# Side-chain replacements in an antibody against a glutaredoxin domain protein

The target was a glutaredoxin domain-containing protein from Fusobacteriales, possibly a single domain of it.

Target sequence: MPKVYGSMLCPDCIEAKEYFEKVNYKYEFVNITESMQNLKEFLALRDNRREFQEVKKFGYIGIPAILTDDNKIILGDEVLEVK

Starting antibody Fv: VH: QVQLTESGPGLVAPSQSLSITCTVSGFSLADYYMHWVRQPPGKGLEWLVVILSDGRTKYNSALKSRLSISKDNSKSQVFLKMNSLQTDDTAMYYCARGPTMDYWGQGTTLTVSS VL: DIELTQSPATLSVTPGDSVSLSCRASQSIGIRFHWYQQKSHESPRLLIKYIDTLLSGIPSRFSGSGSGTDFTLSINSVETEDFGMYFCQQTKGRPHTFGGGTKLEIK

In silico complex, binder last:
């Protein structure tokens, strides 16, 4: 099942969840502001994946982020392309 | 309450550069996409560029060589720059909050004329 | 670029009429399709996102439908405040193109 890293404090994450419901995209939500464990899981991903290079360059968190079952990272406006 | 306000030079000579500013309030630029869209007088809408909440930028490829977008989250400002202006760049320029452009500014008119 | 073709270009109606505005995409765009209203001397206003999701504050007489390449904005019982321009937009591909618009005017 794809994992979606995000926070309910993030308007982009709220909109992404609305989109996923609209298209019936199945996912596990990892709320990175709910626990230190979830935050650490996301940071491990963010620190090791090249897809986050621009995000880190500009000092942004990089959520919502999708880790697909086939180990791909989807960021930015591309999260609104999944189905 | 969400507000977006564009400000720019109004009148610019051909071959010069445009710099326009979108000032926002009621939300953080770190959390939203910001788009620029223009509308020539009496014509339709042309999407120009977006800066994503995480700072990545995506451009209309037809205009990419002349455009740049940046923002200053601490000042709540988004900046659009366009080089090598021509008379057909005359338009109303809008900023809009994304991804689905749910809020728009009032627009600022740019006239490119000698 | 993904082209959006709106029809008709102008639609003349009497208040109380029900109308449909058409938008056709040059290729399939999934659900990344939106409708805007623009009244004279005003900024565009998002009415409907993702084909059929009404924005808060938009009257229920507005509805959207369609799929694939063919999309429709419907207005049940047009009111005088509804006259103006209507633009469709796709956000599947870049540039995020708009249609040429349909003018809704009083007959």
């Amino acid at each position: 099942m794809p994992k979606v890293y995000g926070s309910m404090l993030c308007p982009d994450c709220i909109e992404a969840k609305e989109y996923f419901e609209k298209v019936n995209y199945k996912y596990e939500f990892v709320n990175i502001t709910e626990s230190m464990q979830n935050l650490k899981e996301f940071l491990a991903l963010r620190d090791n994946r090249r897809e986050f290079q621009e995000v880190k360059k500009f000092g942004y968190i990089g959520i919502p982020a999708i880790l697909t079952d086939d180990n791909k990272i989807i960021l930015g406006d591309e999260v609104l392309e999944v189905k | 309450q969400v507000q977006l306000t564009e400000s720019g030079p109004g009148l610019v000579a051909p071959s010069q550069s445009l710099s326009i500013t979108c000032t926002v309030s009621g939300f953080s630029l770190a959390d939203y996409y910001m788009h620029w869209v223009r509308q020539p007088p009496g014509k339709g809408l042309e999407w120009l560029v977006v800066i994503l909440s995480d700072g990545r930028t995506k451009y209309n490829s037809a205009l990419k060589s002349r455009l740049s977008i940046s923002k200053d989250n601490s000042k709540s400002q988004v900046f659009l720059k366009m080089n090598s202006l021509q008379t057909d760049d005359t338009a109303m320029y809008y900023c809009a909050r994304g991804p689905t452009m749910d809020y728009w500014g009032q627009g600022t008119t740019l006239t490119v004329s000698s | 670029d993904i082209e959006l073709t709106q029809s008709p270009a102008t639609l003349s109606v009497t208040p109380g009429d029900s109308v449909s505005l058409s938008c056709r995409a040059s290729q399939s765009i999934g659900i990344r399709f939106h409708w805007y209203q623009q009244k004279s001397h005003e900024s565009p206003r998002l009415l409907i996102k993702y084909i059929d999701t009404l924005l808060s504050g938009i009257p229920s007489r507005f509805s959207g439908s369609g799929s694939g390449t063919d999309f429709t904005l419907s207005i049940n019982s047009v009111e005088t405040e509804d006259f103006g321009m209507y633009f469709c937009q796709q956000t599947k591909g870049r540039p995020h193109t708009f249609g040429g618009g349909t003018k809704l005017e009083i007959k």

Nothing was measured in a laboratory: all structures and outcomes were computed. Residues are numbered sequentially along each chain, without an antibody numbering scheme.

## The site

The site was largely helical, mixing acidic residues such as Asp12, Glu15 and Asp77 with packing surfaces such as Pro11, Tyr19 and Leu80. At the start, heavy CDR-H1 lay against target Pro11, CDR-H2 reached target Val55 and Tyr60, and CDR-H3 met target Glu15. The light chain covered the target helix around Tyr19 and Lys22.

## Trial 1: light Asp52 to Glu

This variant was predicted to bind less strongly than the starting antibody, which remained the working design. Light Asp52, in CDR-L2, had formed a salt bridge with target Lys22, whereas the variant could not be placed reliably. Glutamate preserved the charge but added a methylene, suggesting that reach mattered here.

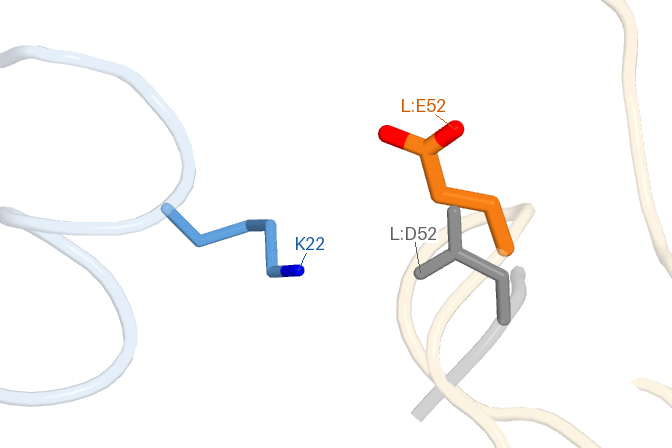
Light Asp52 to Glu beside target Lys22, with the old side chain gray, the new one orange and the target residue blue. Here and below, any dashes link polar atoms that lie close in one sampled model; the text counts only contacts that most of the models share.

## Trial 2: heavy Asp54 to Met

Predicted binding far surpassed that of the working design, and the replacement was kept. Both side chains rested against target Val55 and Tyr60 from CDR-H2, but flexible, nonpolar methionine probably suited that surface better than a carboxylate, which is costly to strip of water.

Neighbors gained contacts too. Heavy Leu52 met target Gly76, the heavy Ser53 backbone hydrogen-bonded to target Tyr60, and heavy Arg56 paired with target Glu54. Light Arg32 lost its salt bridge to target Glu81.

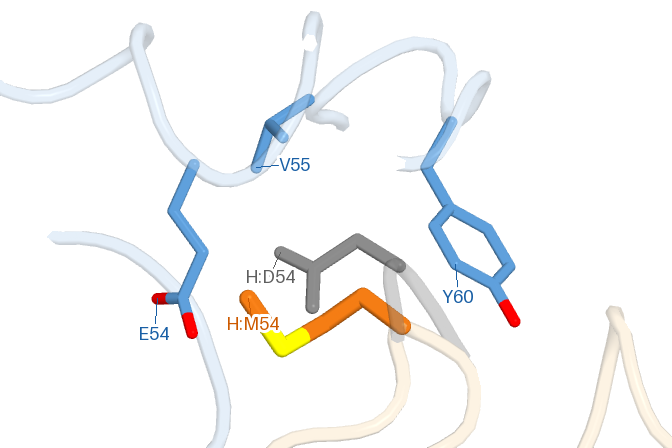
Heavy Asp54 to Met, with target Glu54, Val55 and Tyr60.

## Trial 3: heavy Leu52 to Gln

Between this variant and the working design, the predicted advantage went to the working design. Leucine in CDR-H2 had covered target Gly76 and Asp77; glutamine touched only Asp77, adding a hydrogen bond, while heavy Met54 reached Gly76. The heavy Ser53 backbone bond disappeared, as did salt bridges from heavy Arg56 to target Glu54 and heavy Lys58 to target Asp77. The new bond apparently did not repay the rearrangement.

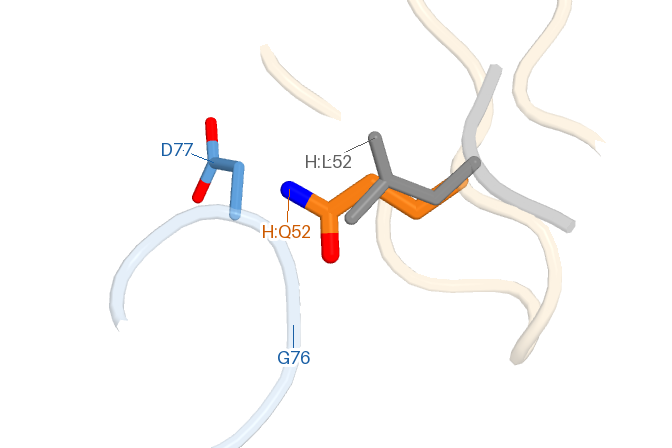
Heavy Leu52 to Gln, with target Gly76 and Asp77.

## Trial 4: heavy Ser53 to Phe

This replacement greatly underperformed the working design in predicted binding and was dropped. The CDR-H2 serine had hydrogen-bonded to target Asp12 and, through its backbone, to target Tyr60. With phenylalanine, no dependable binding arrangement emerged. Losing the hydroxyl and introducing a bulky ring could both have contributed.

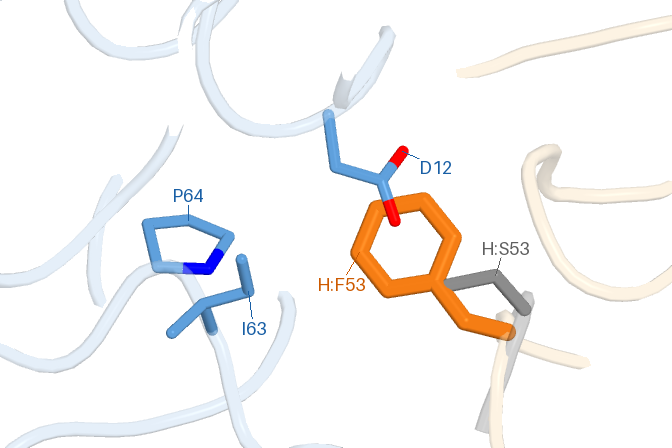
Heavy Ser53 to Phe, overlaid on the earlier pose, with target Asp12, Ile63 and Pro64.

## Trial 5: heavy Gly55 to Thr

What this replacement produced was much weaker predicted binding, so glycine stayed. It had only grazed target Tyr60, yet the threonine variant's placement was uncertain. Glycine permits tight spacing and unusual backbone angles, so its value may have lain in shaping CDR-H2.

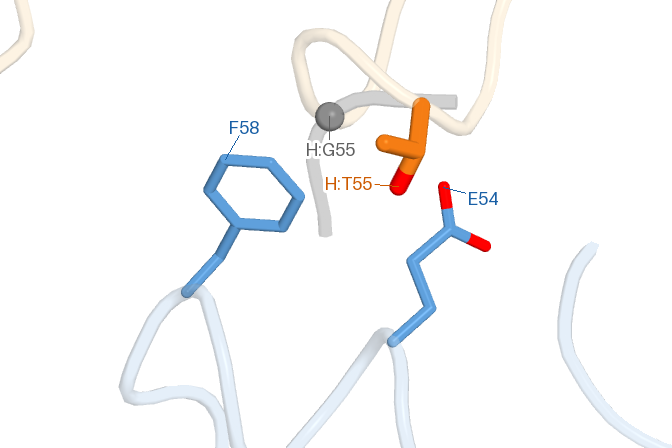
Heavy Gly55 to Thr, overlaid on the earlier pose, with target Glu54 and Phe58.

## Trial 6: heavy Thr100 to Tyr

The variant was expected to bind about on par with the working design and was not adopted. Threonine in CDR-H3 had made only marginal contact with target Glu15, whereas tyrosine lay against it and formed a hydrogen bond. Light Lys49 lost its salt bridge to that same glutamate, so gain and loss may have cancelled.

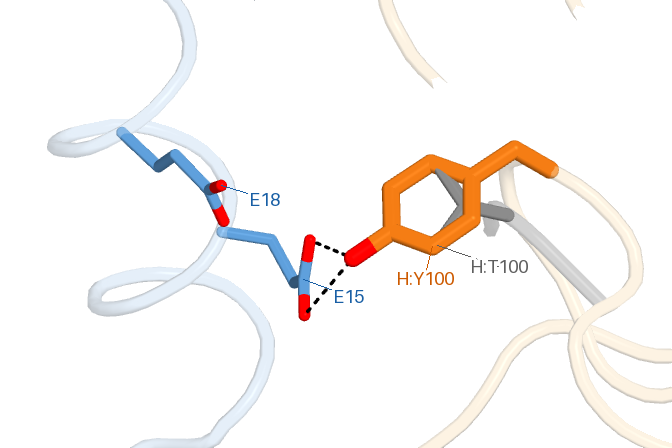
Heavy Thr100 to Tyr, with target Glu15 and Glu18.

## Trial 7: heavy Gly55 to Ile

This variant was predicted to bind far less strongly than the working design and was set aside. Where glycine had brushed target Tyr60, isoleucine packed against it and made a backbone hydrogen bond, but the antibody shifted.

Heavy Tyr33 and Leu52 took over target Pro11 from heavy Asp31 and Tyr32. Heavy Tyr33 also traded its hydrogen bond to the target Asp77 backbone for one to Asp12. As with threonine, a branched side chain seemed incompatible with the original fit.

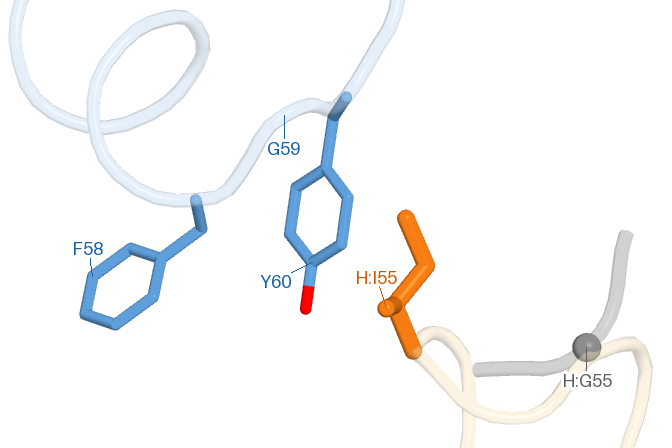
Heavy Gly55 to Ile, with the old binder overlaid on the new pose beside target Phe58, Gly59 and Tyr60.

## Trial 8: heavy Tyr32 to Leu

Modelled binding trailed that of the working design, which kept its tyrosine. Either CDR-H1 side chain contacted target Pro11, and the losses appeared elsewhere: the heavy Ser53 backbone released target Tyr60, and light Tyr50 lost its hydrogen bond and packing with target Glu15. The aromatic ring may have helped orient the wider interface.

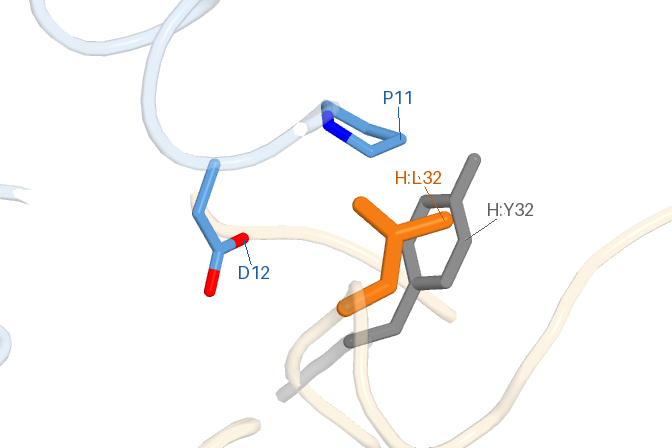
Heavy Tyr32 to Leu, with target Pro11 and Asp12.

## Trial 9: heavy Ser53 to Thr

In this comparison, the working design held a large predicted advantage and was retained. Serine had bonded to target Asp12 and Tyr60, but the threonine variant found no well-defined position despite keeping a hydroxyl. Together with the phenylalanine result, this suggested a space too tight for even an extra methyl group.

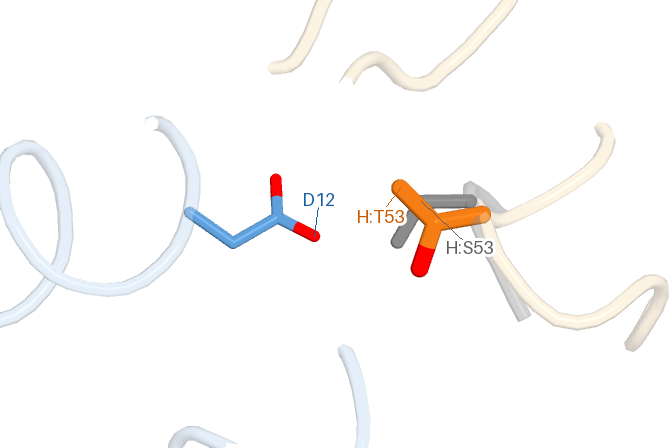
Heavy Ser53 to Thr, overlaid on the earlier pose, with target Asp12.

## Trial 10: heavy Thr100 to Leu

The variant fell far short of the working design in computed binding and was discarded. Threonine had lightly touched target Glu15; with leucine, the complex could not be modelled with confidence. Since the larger tyrosine was tolerated, the lack of a polar group beside the glutamate was a likelier cause than size.

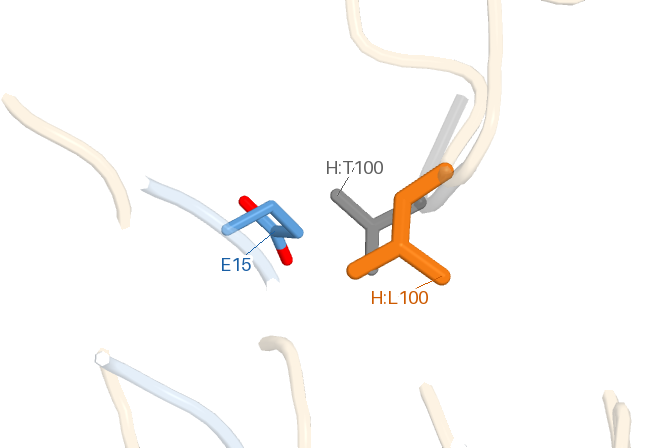
Heavy Thr100 to Leu, with target Glu15.

## Trial 11: light Gly30 to Glu

This replacement produced tighter predicted binding and joined the working design. The CDR-L1 glycine had made no consistent target contact, while glutamate lay alongside target Lys83 and formed a salt bridge with it. The added charge pair probably outweighed the loss of packing between light Tyr50 and target Glu15.

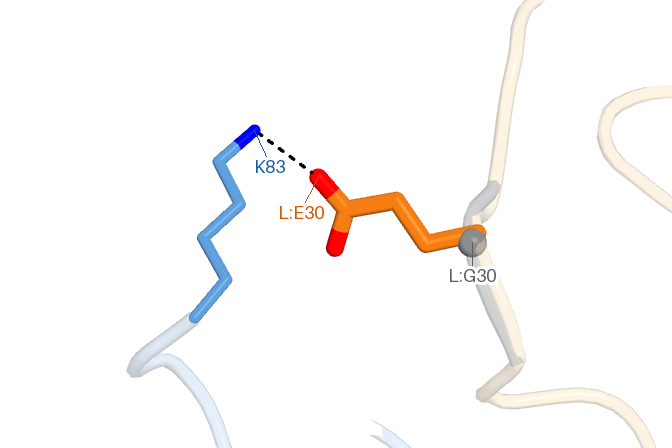
Light Gly30 to Glu, with target Lys83.

## Trial 12: heavy Thr100 to Arg

The variant was expected to bind more tightly than the working design and replaced it. Threonine had by now been hydrogen-bonding to target Glu15, whereas arginine only skimmed target Glu15 and Leu80.

Light Arg32 exchanged packing against target Tyr19 and Leu80 for packing against Glu81, plus hydrogen bonds to Tyr19 and the Glu81 backbone. Light Ile31 lost contact with target Lys22. The new arginine's own contacts did not explain the gain, though this rearrangement or its positive charge near an acidic surface might have helped.

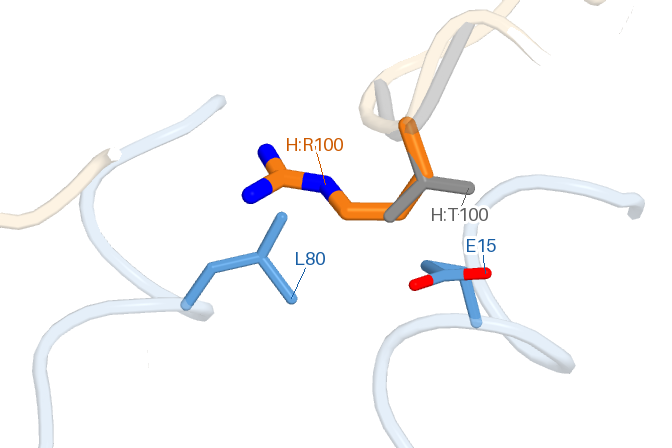
Heavy Thr100 to Arg, with target Glu15 and Leu80.

## Trial 13: heavy Leu52 to Glu

This variant was predicted to bind about as strongly as the working design, and leucine stayed. Glutamate preserved packing against target Gly76 and Asp77 and bonded to the Asp77 backbone, but approached the like charge of target Glu78. Heavy Tyr33 gained a bond to the target Gly76 backbone, and heavy Met54 reached target Gly62 and Gly76.

The heavy Arg56 and Lys58 salt bridges vanished, as they had with glutamine. Here the retained packing and added contacts may have compensated.

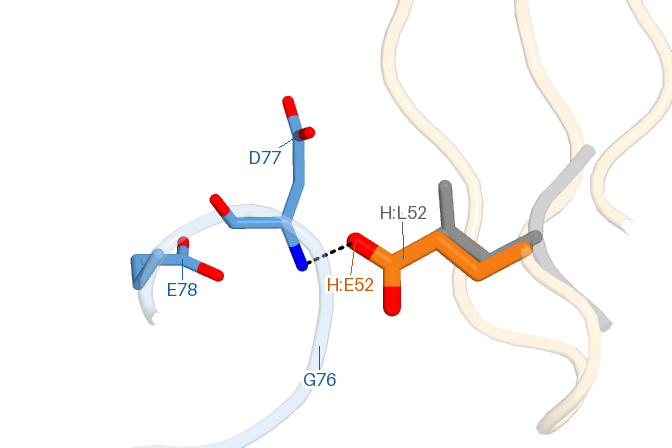
Heavy Leu52 to Glu, with target Gly76, Asp77 and Glu78.

## Trial 14: heavy Lys58 to Arg

Computed binding surpassed that of the working design, and arginine was carried forward. Both CDR-H2 residues formed a salt bridge with target Asp77, so the contacts alone left the gain unexplained. Arginine's broad guanidinium group may have met the carboxylate with better geometry.

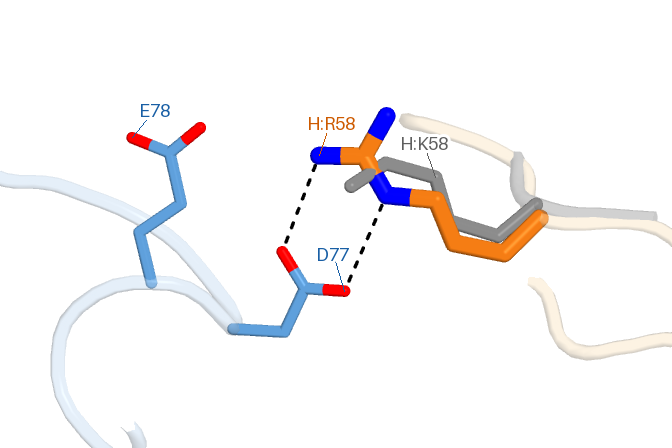
Heavy Lys58 to Arg, with target Asp77 and Glu78.

## Trial 15: heavy Leu52 to Arg

The predicted advantage lay heavily with the working design, which stood unchanged. Leucine had fitted against target Gly76 and Asp77, while the arginine variant had no trustworthy placement. Despite the nearby acids, arginine was perhaps too long, or too close to the positive heavy Arg56 and Arg58.

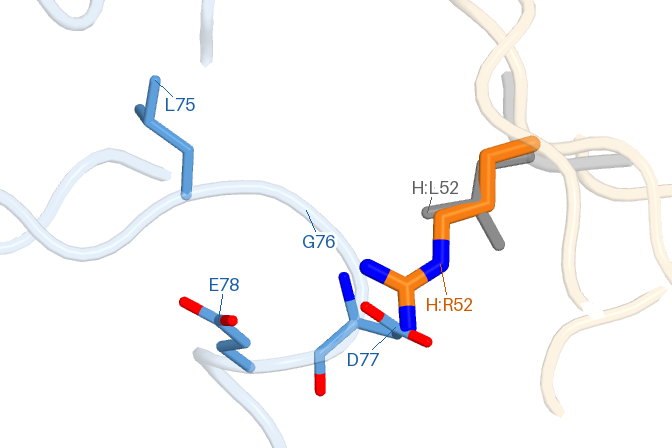
Heavy Leu52 to Arg, overlaid on the earlier pose, with target Leu75, Gly76, Asp77 and Glu78.

## Trial 16: light Tyr50 to Phe

This replacement underperformed the working design in predicted binding and was not kept. The CDR-L2 ring still rested on target Tyr19 and Lys22, but its hydrogen bond to target Glu15 went with the hydroxyl. Light Lys49 also lost its salt bridge to Glu15, while light Arg32 gained packing against Tyr19. The hydroxyl probably supported a polar network around that glutamate.

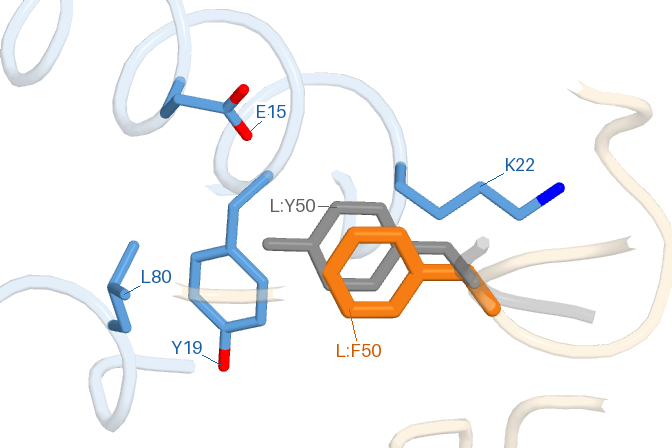
Light Tyr50 to Phe, with target Glu15, Tyr19, Lys22 and Leu80.

## The resulting design

The best design combined heavy Asp54 to Met, Lys58 to Arg and Thr100 to Arg with light Gly30 to Glu. Its predicted binding was far better than at the start, and its interface was modelled with confidence.

Final sequence: VH: QVQLTESGPGLVAPSQSLSITCTVSGFSLADYYMHWVRQPPGKGLEWLVVILSMGRTRYNSALKSRLSISKDNSKSQVFLKMNSLQTDDTAMYYCARGPRMDYWGQGTTLTVSS VL: DIELTQSPATLSVTPGDSVSLSCRASQSIEIRFHWYQQKSHESPRLLIKYIDTLLSGIPSRFSGSGSGTDFTLSINSVETEDFGMYFCQQTKGRPHTFGGGTKLEIK

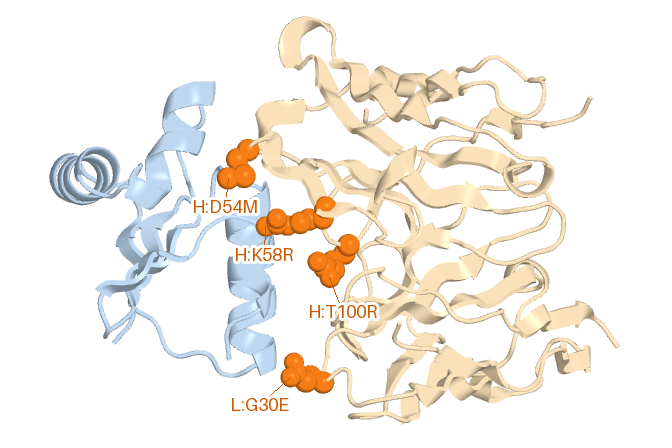
The final complex, with the target pale blue, the binder pale orange and the changed side chains as orange spheres.

## What this target wants

On the heavy chain, the predictions most strongly rewarded nonpolar Met54 against target Tyr60. They favored small Ser53 bonding to target Asp12, glycine at 55, aromatic Tyr32 on target Pro11, and Arg58 paired with target Asp77. Leucine suited heavy position 52, with glutamate tolerated. Heavy position 100 preferred a side chain with a polar group, arginine being the best tried.

On the light chain, they favored acidic partners for the target's lysines, Glu30 for Lys83 and the shorter Asp52 for Lys22, along with the Tyr50 hydroxyl for target Glu15.

The predictions argued most against enlarging heavy Ser53, branching at heavy 55, arginine at heavy 52 and leucine at heavy 100. Glutamine at heavy 52 was also unfavorable, as were the seemingly conservative changes at light 50 and 52.